# Mutations in a minibinder against a putative restriction endonuclease

An isoleucine, set between an arginine and a proline in a surface loop, marked the site studied on a putative restriction endonuclease from Micromonosporaceae. A 94-residue minibinder was modelled against this loop and its surroundings. All structures were computed, and each effect described here reflects how a predicted interface was rated, not a measurement.

Target sequence: MLRSAAHDAGLHVLEAVNVRVGPARIPIPDLVITTEIDFDELVVDASAVRLVCEILSPSNADTDRVLKRHYYASAGIPWFLLADPKDGTLQLFALDGSEYRAHSAGAPGSPLQLTEPVVVSIDPQELLPPR

Starting binder sequence: RDREVRLRLHGYLIEIEMRTIDPGAPDAVTRLRVRIYGPDGTLLHEASTDVPARYVGDTDAMVQELSPDRLQVDIEVARPDGTIETYTFTFDLQ

The binder began with strands 1 and 5 against the target. On strand 1, V5 rested on target I28, L7 and L9 rested on target I26, and R6 and R8 made hydrogen bonds to target N18 and the D40–E41 loop, respectively. Strand 5 paired with the backbone of target A24 and I26. Every mutation below was made in the binder and compared with the running best, initially the starting design.

## V63Y

V63Y was predicted to weaken binding. Binder V63, on strand 5, had paired its backbone with target I26 and packed against that side chain. The mutant could not be placed on the target with confidence. A compact, β-branched valine suits strand pairing, and the tyrosine ring may have been too bulky here.

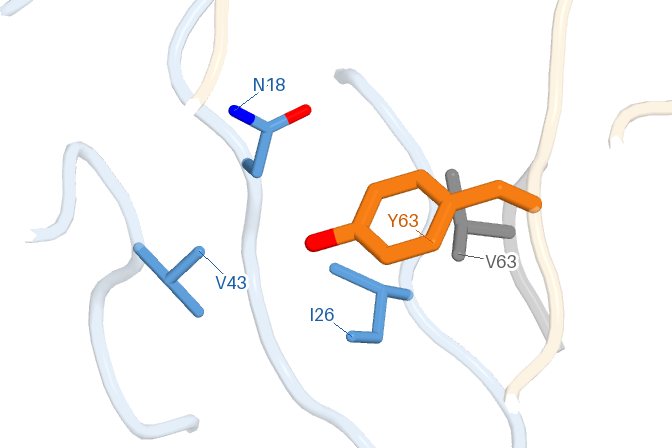
V63Y near target N18, I26 and V43, with the old side chain in gray, the new one in orange and target residues in blue. Dashes in these pictures mark polar contacts in a single prediction; the description keeps to bonds found in a majority of the models.

## M62T

Computed binding went down with M62T. Binder M62, also on strand 5, had lain against target R25, P27 and Y71, whereas the mutant had no reliable docked position. Threonine is shorter and more polar, and probably could not cover the same surface.

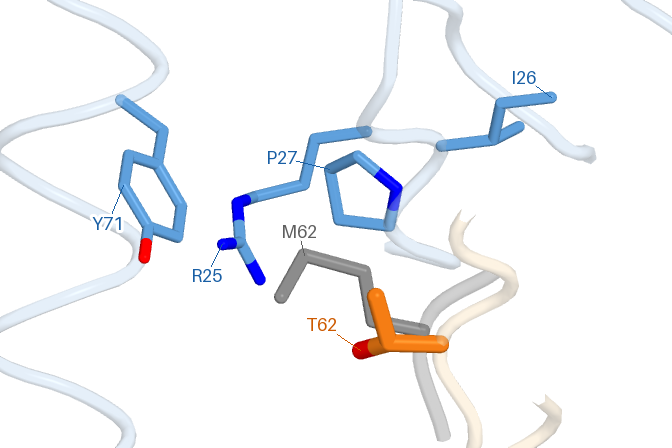
M62T with target R25, I26, P27 and Y71.

## R8E

The R8E mutant scored below the running best. Binder R8 had hydrogen-bonded to the backbone of target D40, packed against E41 and paired with the E41 backbone. The complex became uncertain with glutamate, plausibly because it brought a negative charge up to an acidic loop.

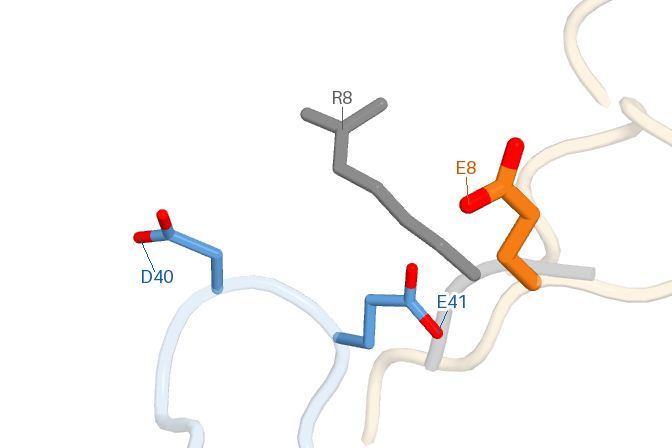
R8E beside target D40 and E41.

## E65L

E65L was predicted to diminish binding. Binder E65, on strand 5, had formed a salt bridge with target R20 and a backbone pairing with target A24. Leucine cannot pair with a charge, which may explain why no dependable binding mode emerged.

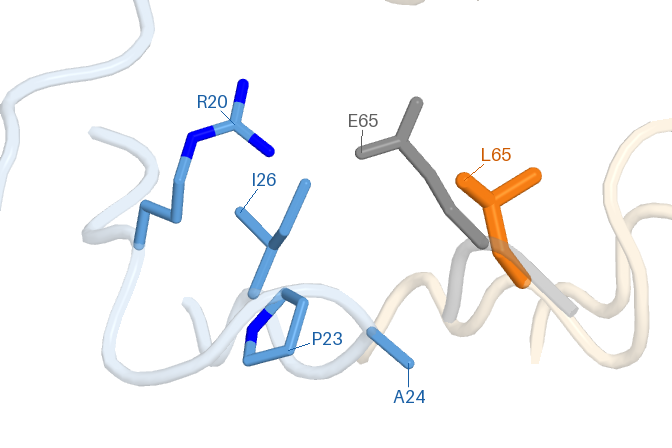
E65L with target R20, P23, A24 and I26.

## P80D

P80D left computed binding about the same and was not kept. The proline, in a binder loop, had only grazed target N60, and the aspartate only grazed target S59. Neither appeared to contribute much.

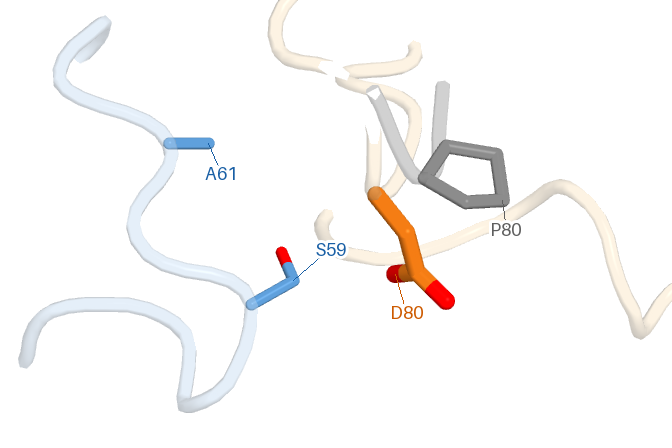
P80D near target S59 and A61.

## R1Y

With R1Y, computed binding went down. Binder R1, at the N-terminus, had made no consistent contact with the target, yet the mutant's placement was unreliable. The starting contacts did not explain this result.

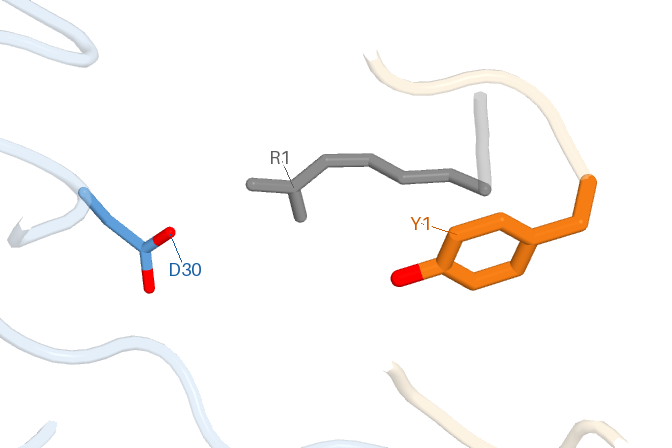
R1Y near target D30.

## M62G

M62G scored below the running best, and its position on the target was left in doubt. Glycine removed the side chain that had covered target R25, P27 and Y71. As with threonine, lost packing was a likely cause, and glycine may also have loosened the strand.

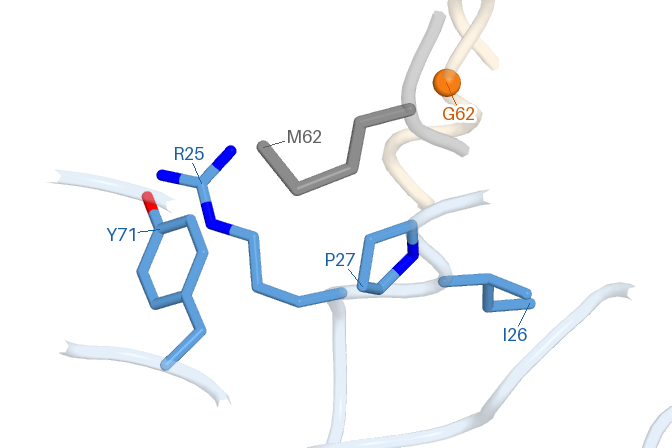
M62G with target R25, I26, P27 and Y71.

## E65I

E65I was predicted to weaken binding. Isoleucine generally favors strands, but it could not replace the glutamate's salt bridge to target R20, and no convincing complex formed in the prediction. Together with E65L, this suggested that the position needed its negative charge.

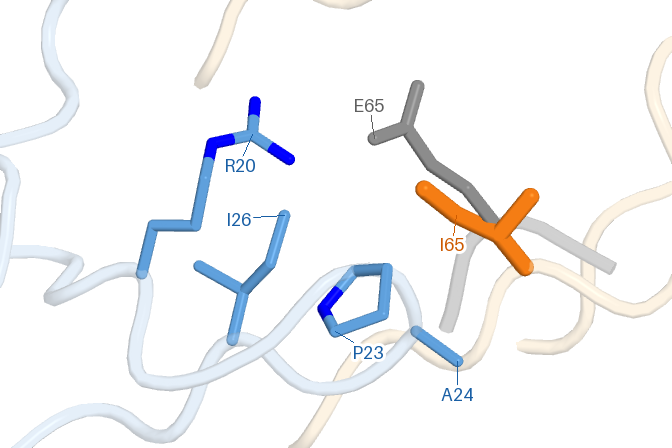
E65I with target R20, P23, A24 and I26.

## L7M

Computed binding went up sharply with L7M, which became the running best. Binder L7 had packed against target N18, I26 and V43. Methionine kept these contacts and also reached target I28, so its longer, flexible chain probably fitted this largely hydrophobic patch more fully. Elsewhere, binder D60 gained a salt bridge with target R65.

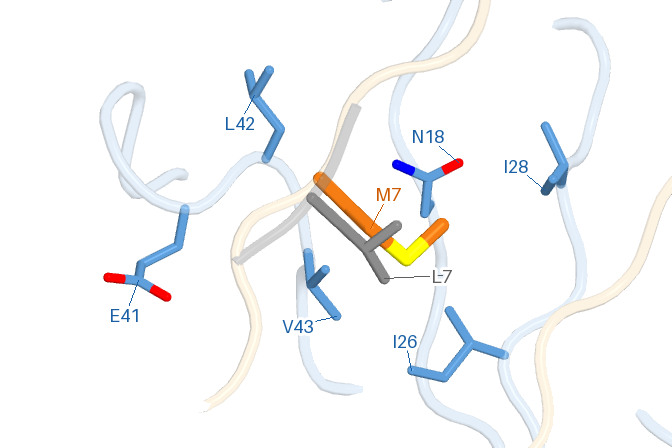
L7M among target N18, I26, I28, E41, L42 and V43.

## R8K

R8K was predicted to strengthen binding and was carried forward alongside L7M. Lysine preserved the packing and backbone pairing with target E41. In place of arginine's hydrogen bond to the backbone of target D40, it packed on that residue and formed a salt bridge with it. Binder G57 also gained a backbone hydrogen bond to target S57. Taken with R8E, this implied that the acidic loop preferred a positive partner, with lysine better placed to meet the D40 carboxylate.

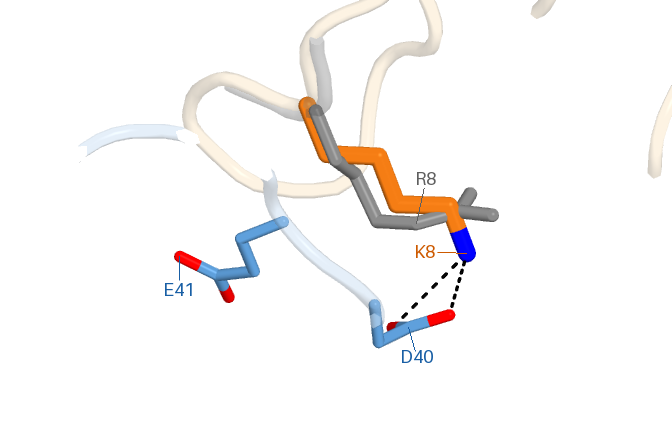
R8K beside target D40 and E41.

## T59A

The T59A mutant scored below the running best. Binder T59, on strand 5, had only brushed target T63, and alanine made no lasting contact. Neighboring binder D58 lost its packing and hydrogen bond with target T63, although it also escaped the like charge of target D62. Threonine may have mattered mainly by holding this stretch in shape.

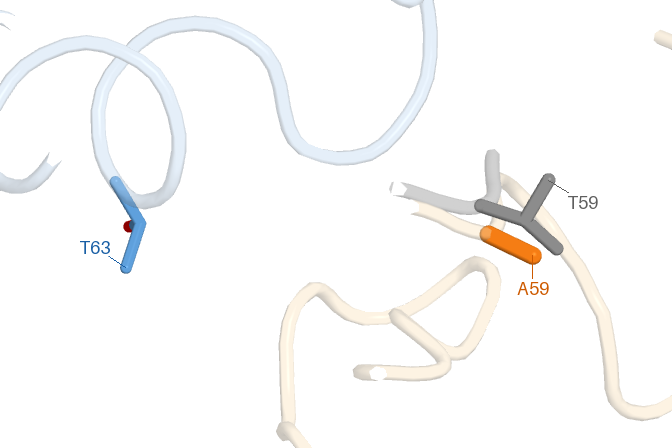
T59A near target T63.

## G82E

G82E was predicted to diminish binding greatly. Binder G82, on strand 7, had no regular target contact. Glutamate packed against target N60, but binder G57 lost its hydrogen bond to target S57, and binder D58 lost its packing and hydrogen bond with target T63. The added side chain may have displaced this target loop from strand 5.

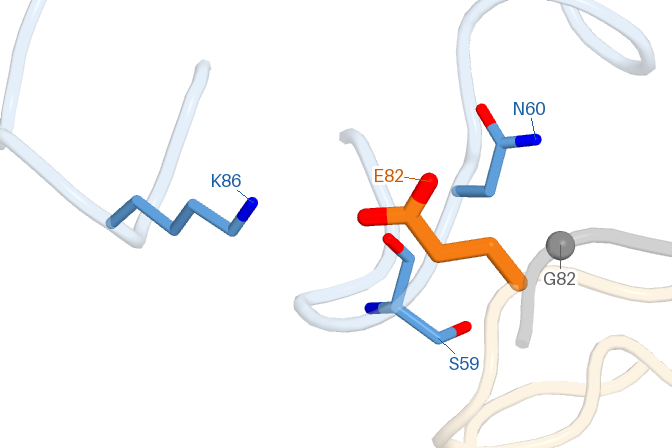
G82E with target S59, N60 and K86.

## G57V

Computed binding went down steeply with G57V. Valine packed against target S59, but the backbone hydrogen bond that binder G57 had made to target S57 disappeared. Binder D58 again came away from target T63. Glycine probably allowed a close approach or a backbone shape that valine could not.

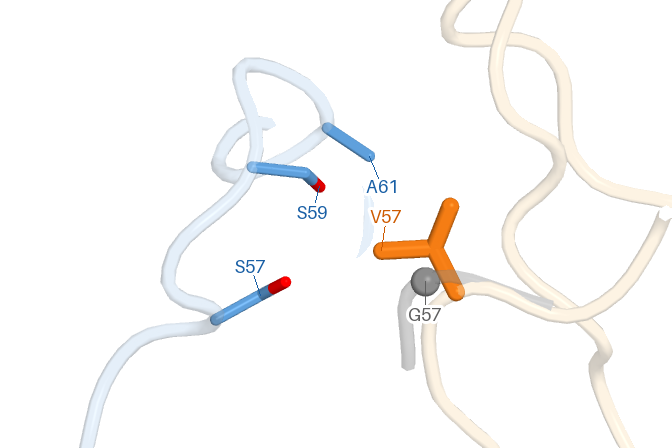
G57V with target S57, S59 and A61.

## D60T

D60T scored far below the running best. Binder D60, on strand 5, had packed against target T63 and K68 and formed salt bridges with target R65 and K68, despite lying near target E54. Threonine made only a hydrogen bond to K68, and binder K8 also lost its contacts with target D40. A neutral hydroxyl seemed a poor substitute for a carboxylate at this basic helix.

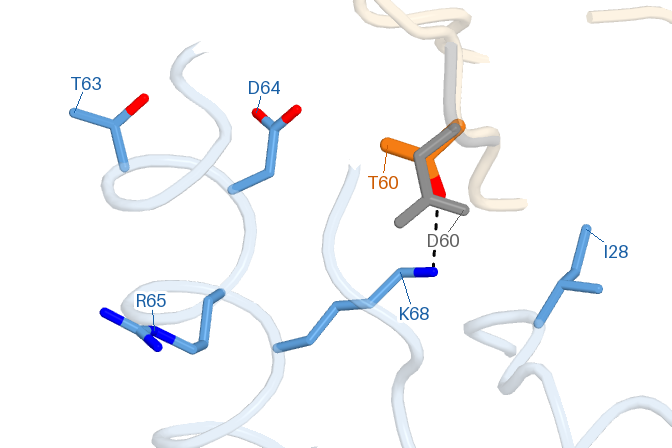
D60T with target I28, T63, D64, R65 and K68.

## E65D

E65D was predicted to boost binding, and it joined L7M/R8K in the running best. Aspartate retained the salt bridge with target R20 and the backbone pairing with target A24, and added packing against both. Binder R3 lost a hydrogen bond to the backbone of target I28. Unlike leucine or isoleucine, aspartate preserved the charge, and its shorter chain apparently sat more snugly than glutamate.

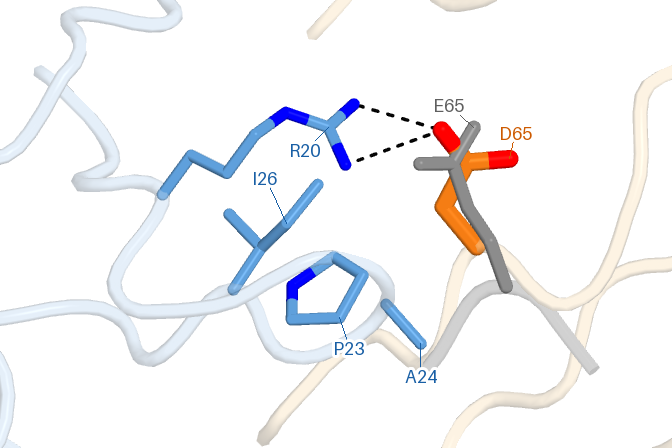
E65D with target R20, P23, A24 and I26.

## A61H

A61H was predicted to weaken binding severely. Binder A61, on strand 5, had made only slight contact with target I28, and the mutant could not be docked reliably. The histidine ring may have lacked room, although such a light original contact offered limited evidence.

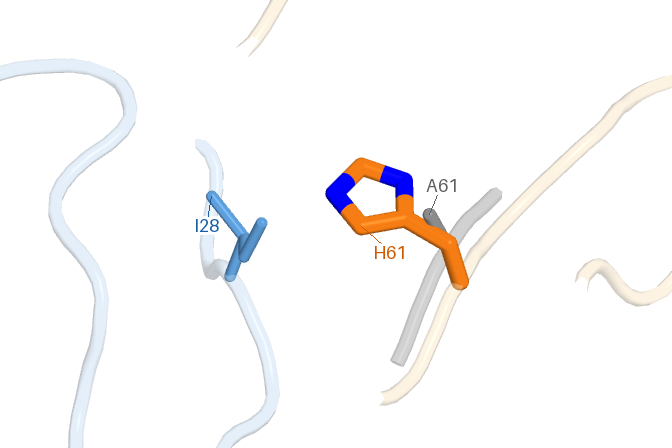
A61H near target I28.

## D60S

Computed binding went down with D60S. In the running best, binder D60 had packed against target T63 and K68 and formed a salt bridge with K68. Serine, like threonine, offered just a hydrogen bond to that lysine. Both results pointed to a need for the negative charge.

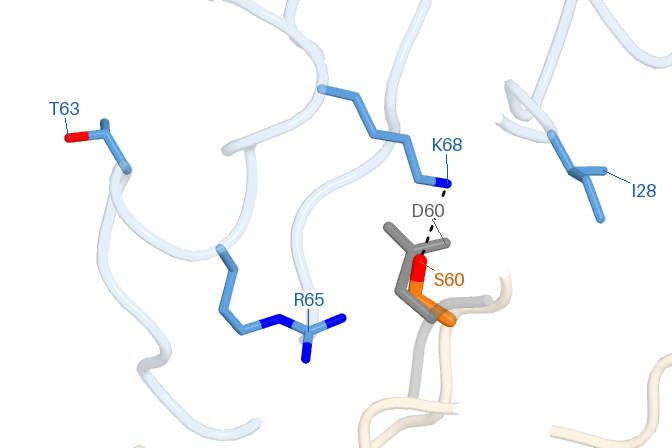
D60S with target I28, T63, R65 and K68.

## M62W

The M62W mutant scored far below the running best. Tryptophan still packed against target P27 and Y71, but exchanged target R25 for K68. Binder R3 regained its hydrogen bond to target I28, while binder G57 lost its bond to target S57 and binder A78 left target A61. The rigid ring probably shifted the binder. With smaller and larger replacements all scoring lower, methionine's size and flexibility appeared well matched to this surface.

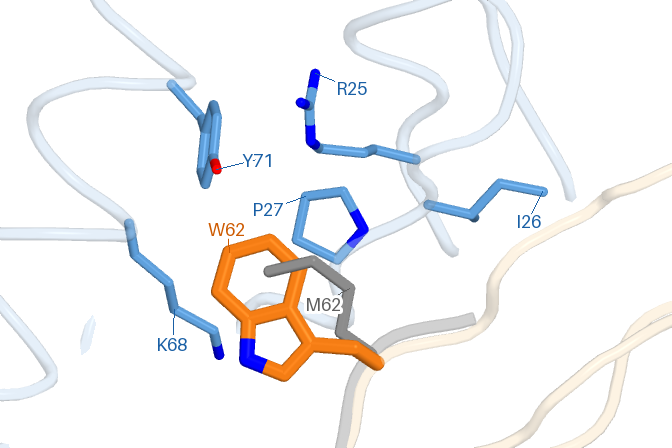
M62W with target R25, I26, P27, K68 and Y71.

## P80A

P80A made no appreciable difference to computed binding and was not retained. Proline and alanine each just skimmed target A61, and binder R3 recovered its hydrogen bond to the backbone of target I28. As with P80D, this loop position seemed tolerant of change.

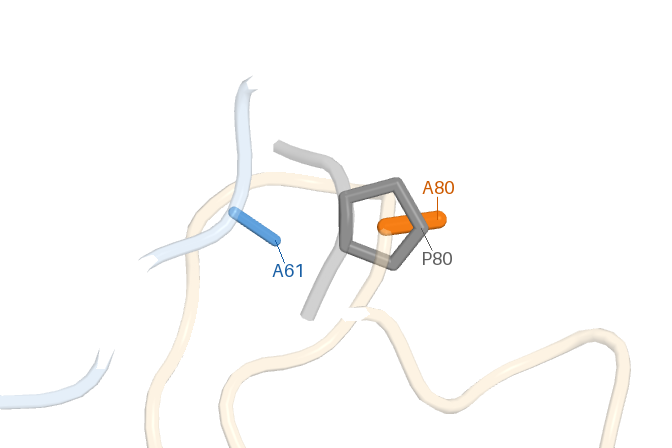
P80A near target A61.

## The final design

The best design overall was L7M/R8K/E65D, which scored far above the starting design and had a confidently predicted interface.

Final binder sequence: RDREVRMKLHGYLIEIEMRTIDPGAPDAVTRLRVRIYGPDGTLLHEASTDVPARYVGDTDAMVQDLSPDRLQVDIEVARPDGTIETYTFTFDLQ

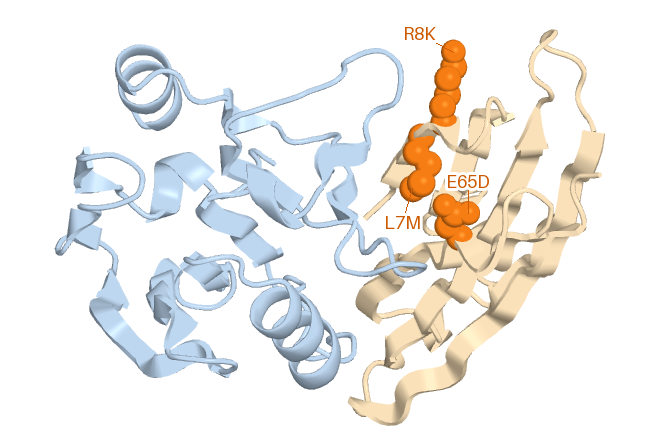
The final complex, with the target in pale blue, the binder in pale orange and the side chains that differ from the start as orange spheres.

## What the target favored

The predictions favored a binder built around target I26, with a compact valine at binder position 63 pairing with its backbone. Flexible methionines were preferred at binder position 7, against target N18, I26 and V43, and at position 62, across target R25, P27 and Y71. Binder V5 and L9 added hydrophobic packing but were not varied.

Around this center, the predictions favored complementary charges: binder K8 for target D40, binder D60 for target K68, and binder D65 for target R20. The final model also paired binder R1 with target D30 and binder D58 with target R65. Binder E76, A78 and I84, also untested, lay along the target loop from A61 to D64.

The changes to avoid, according to the predictions, were neutralizing binder position 60 or 65, reversing the charge at 8, shrinking or enlarging M62, and substituting tyrosine at 1 or alanine at 59. Added bulk at binder G57, A61, V63 or G82 was also disfavored, even where it created a new contact. Only binder position 80 accepted its substitutions with little predicted effect.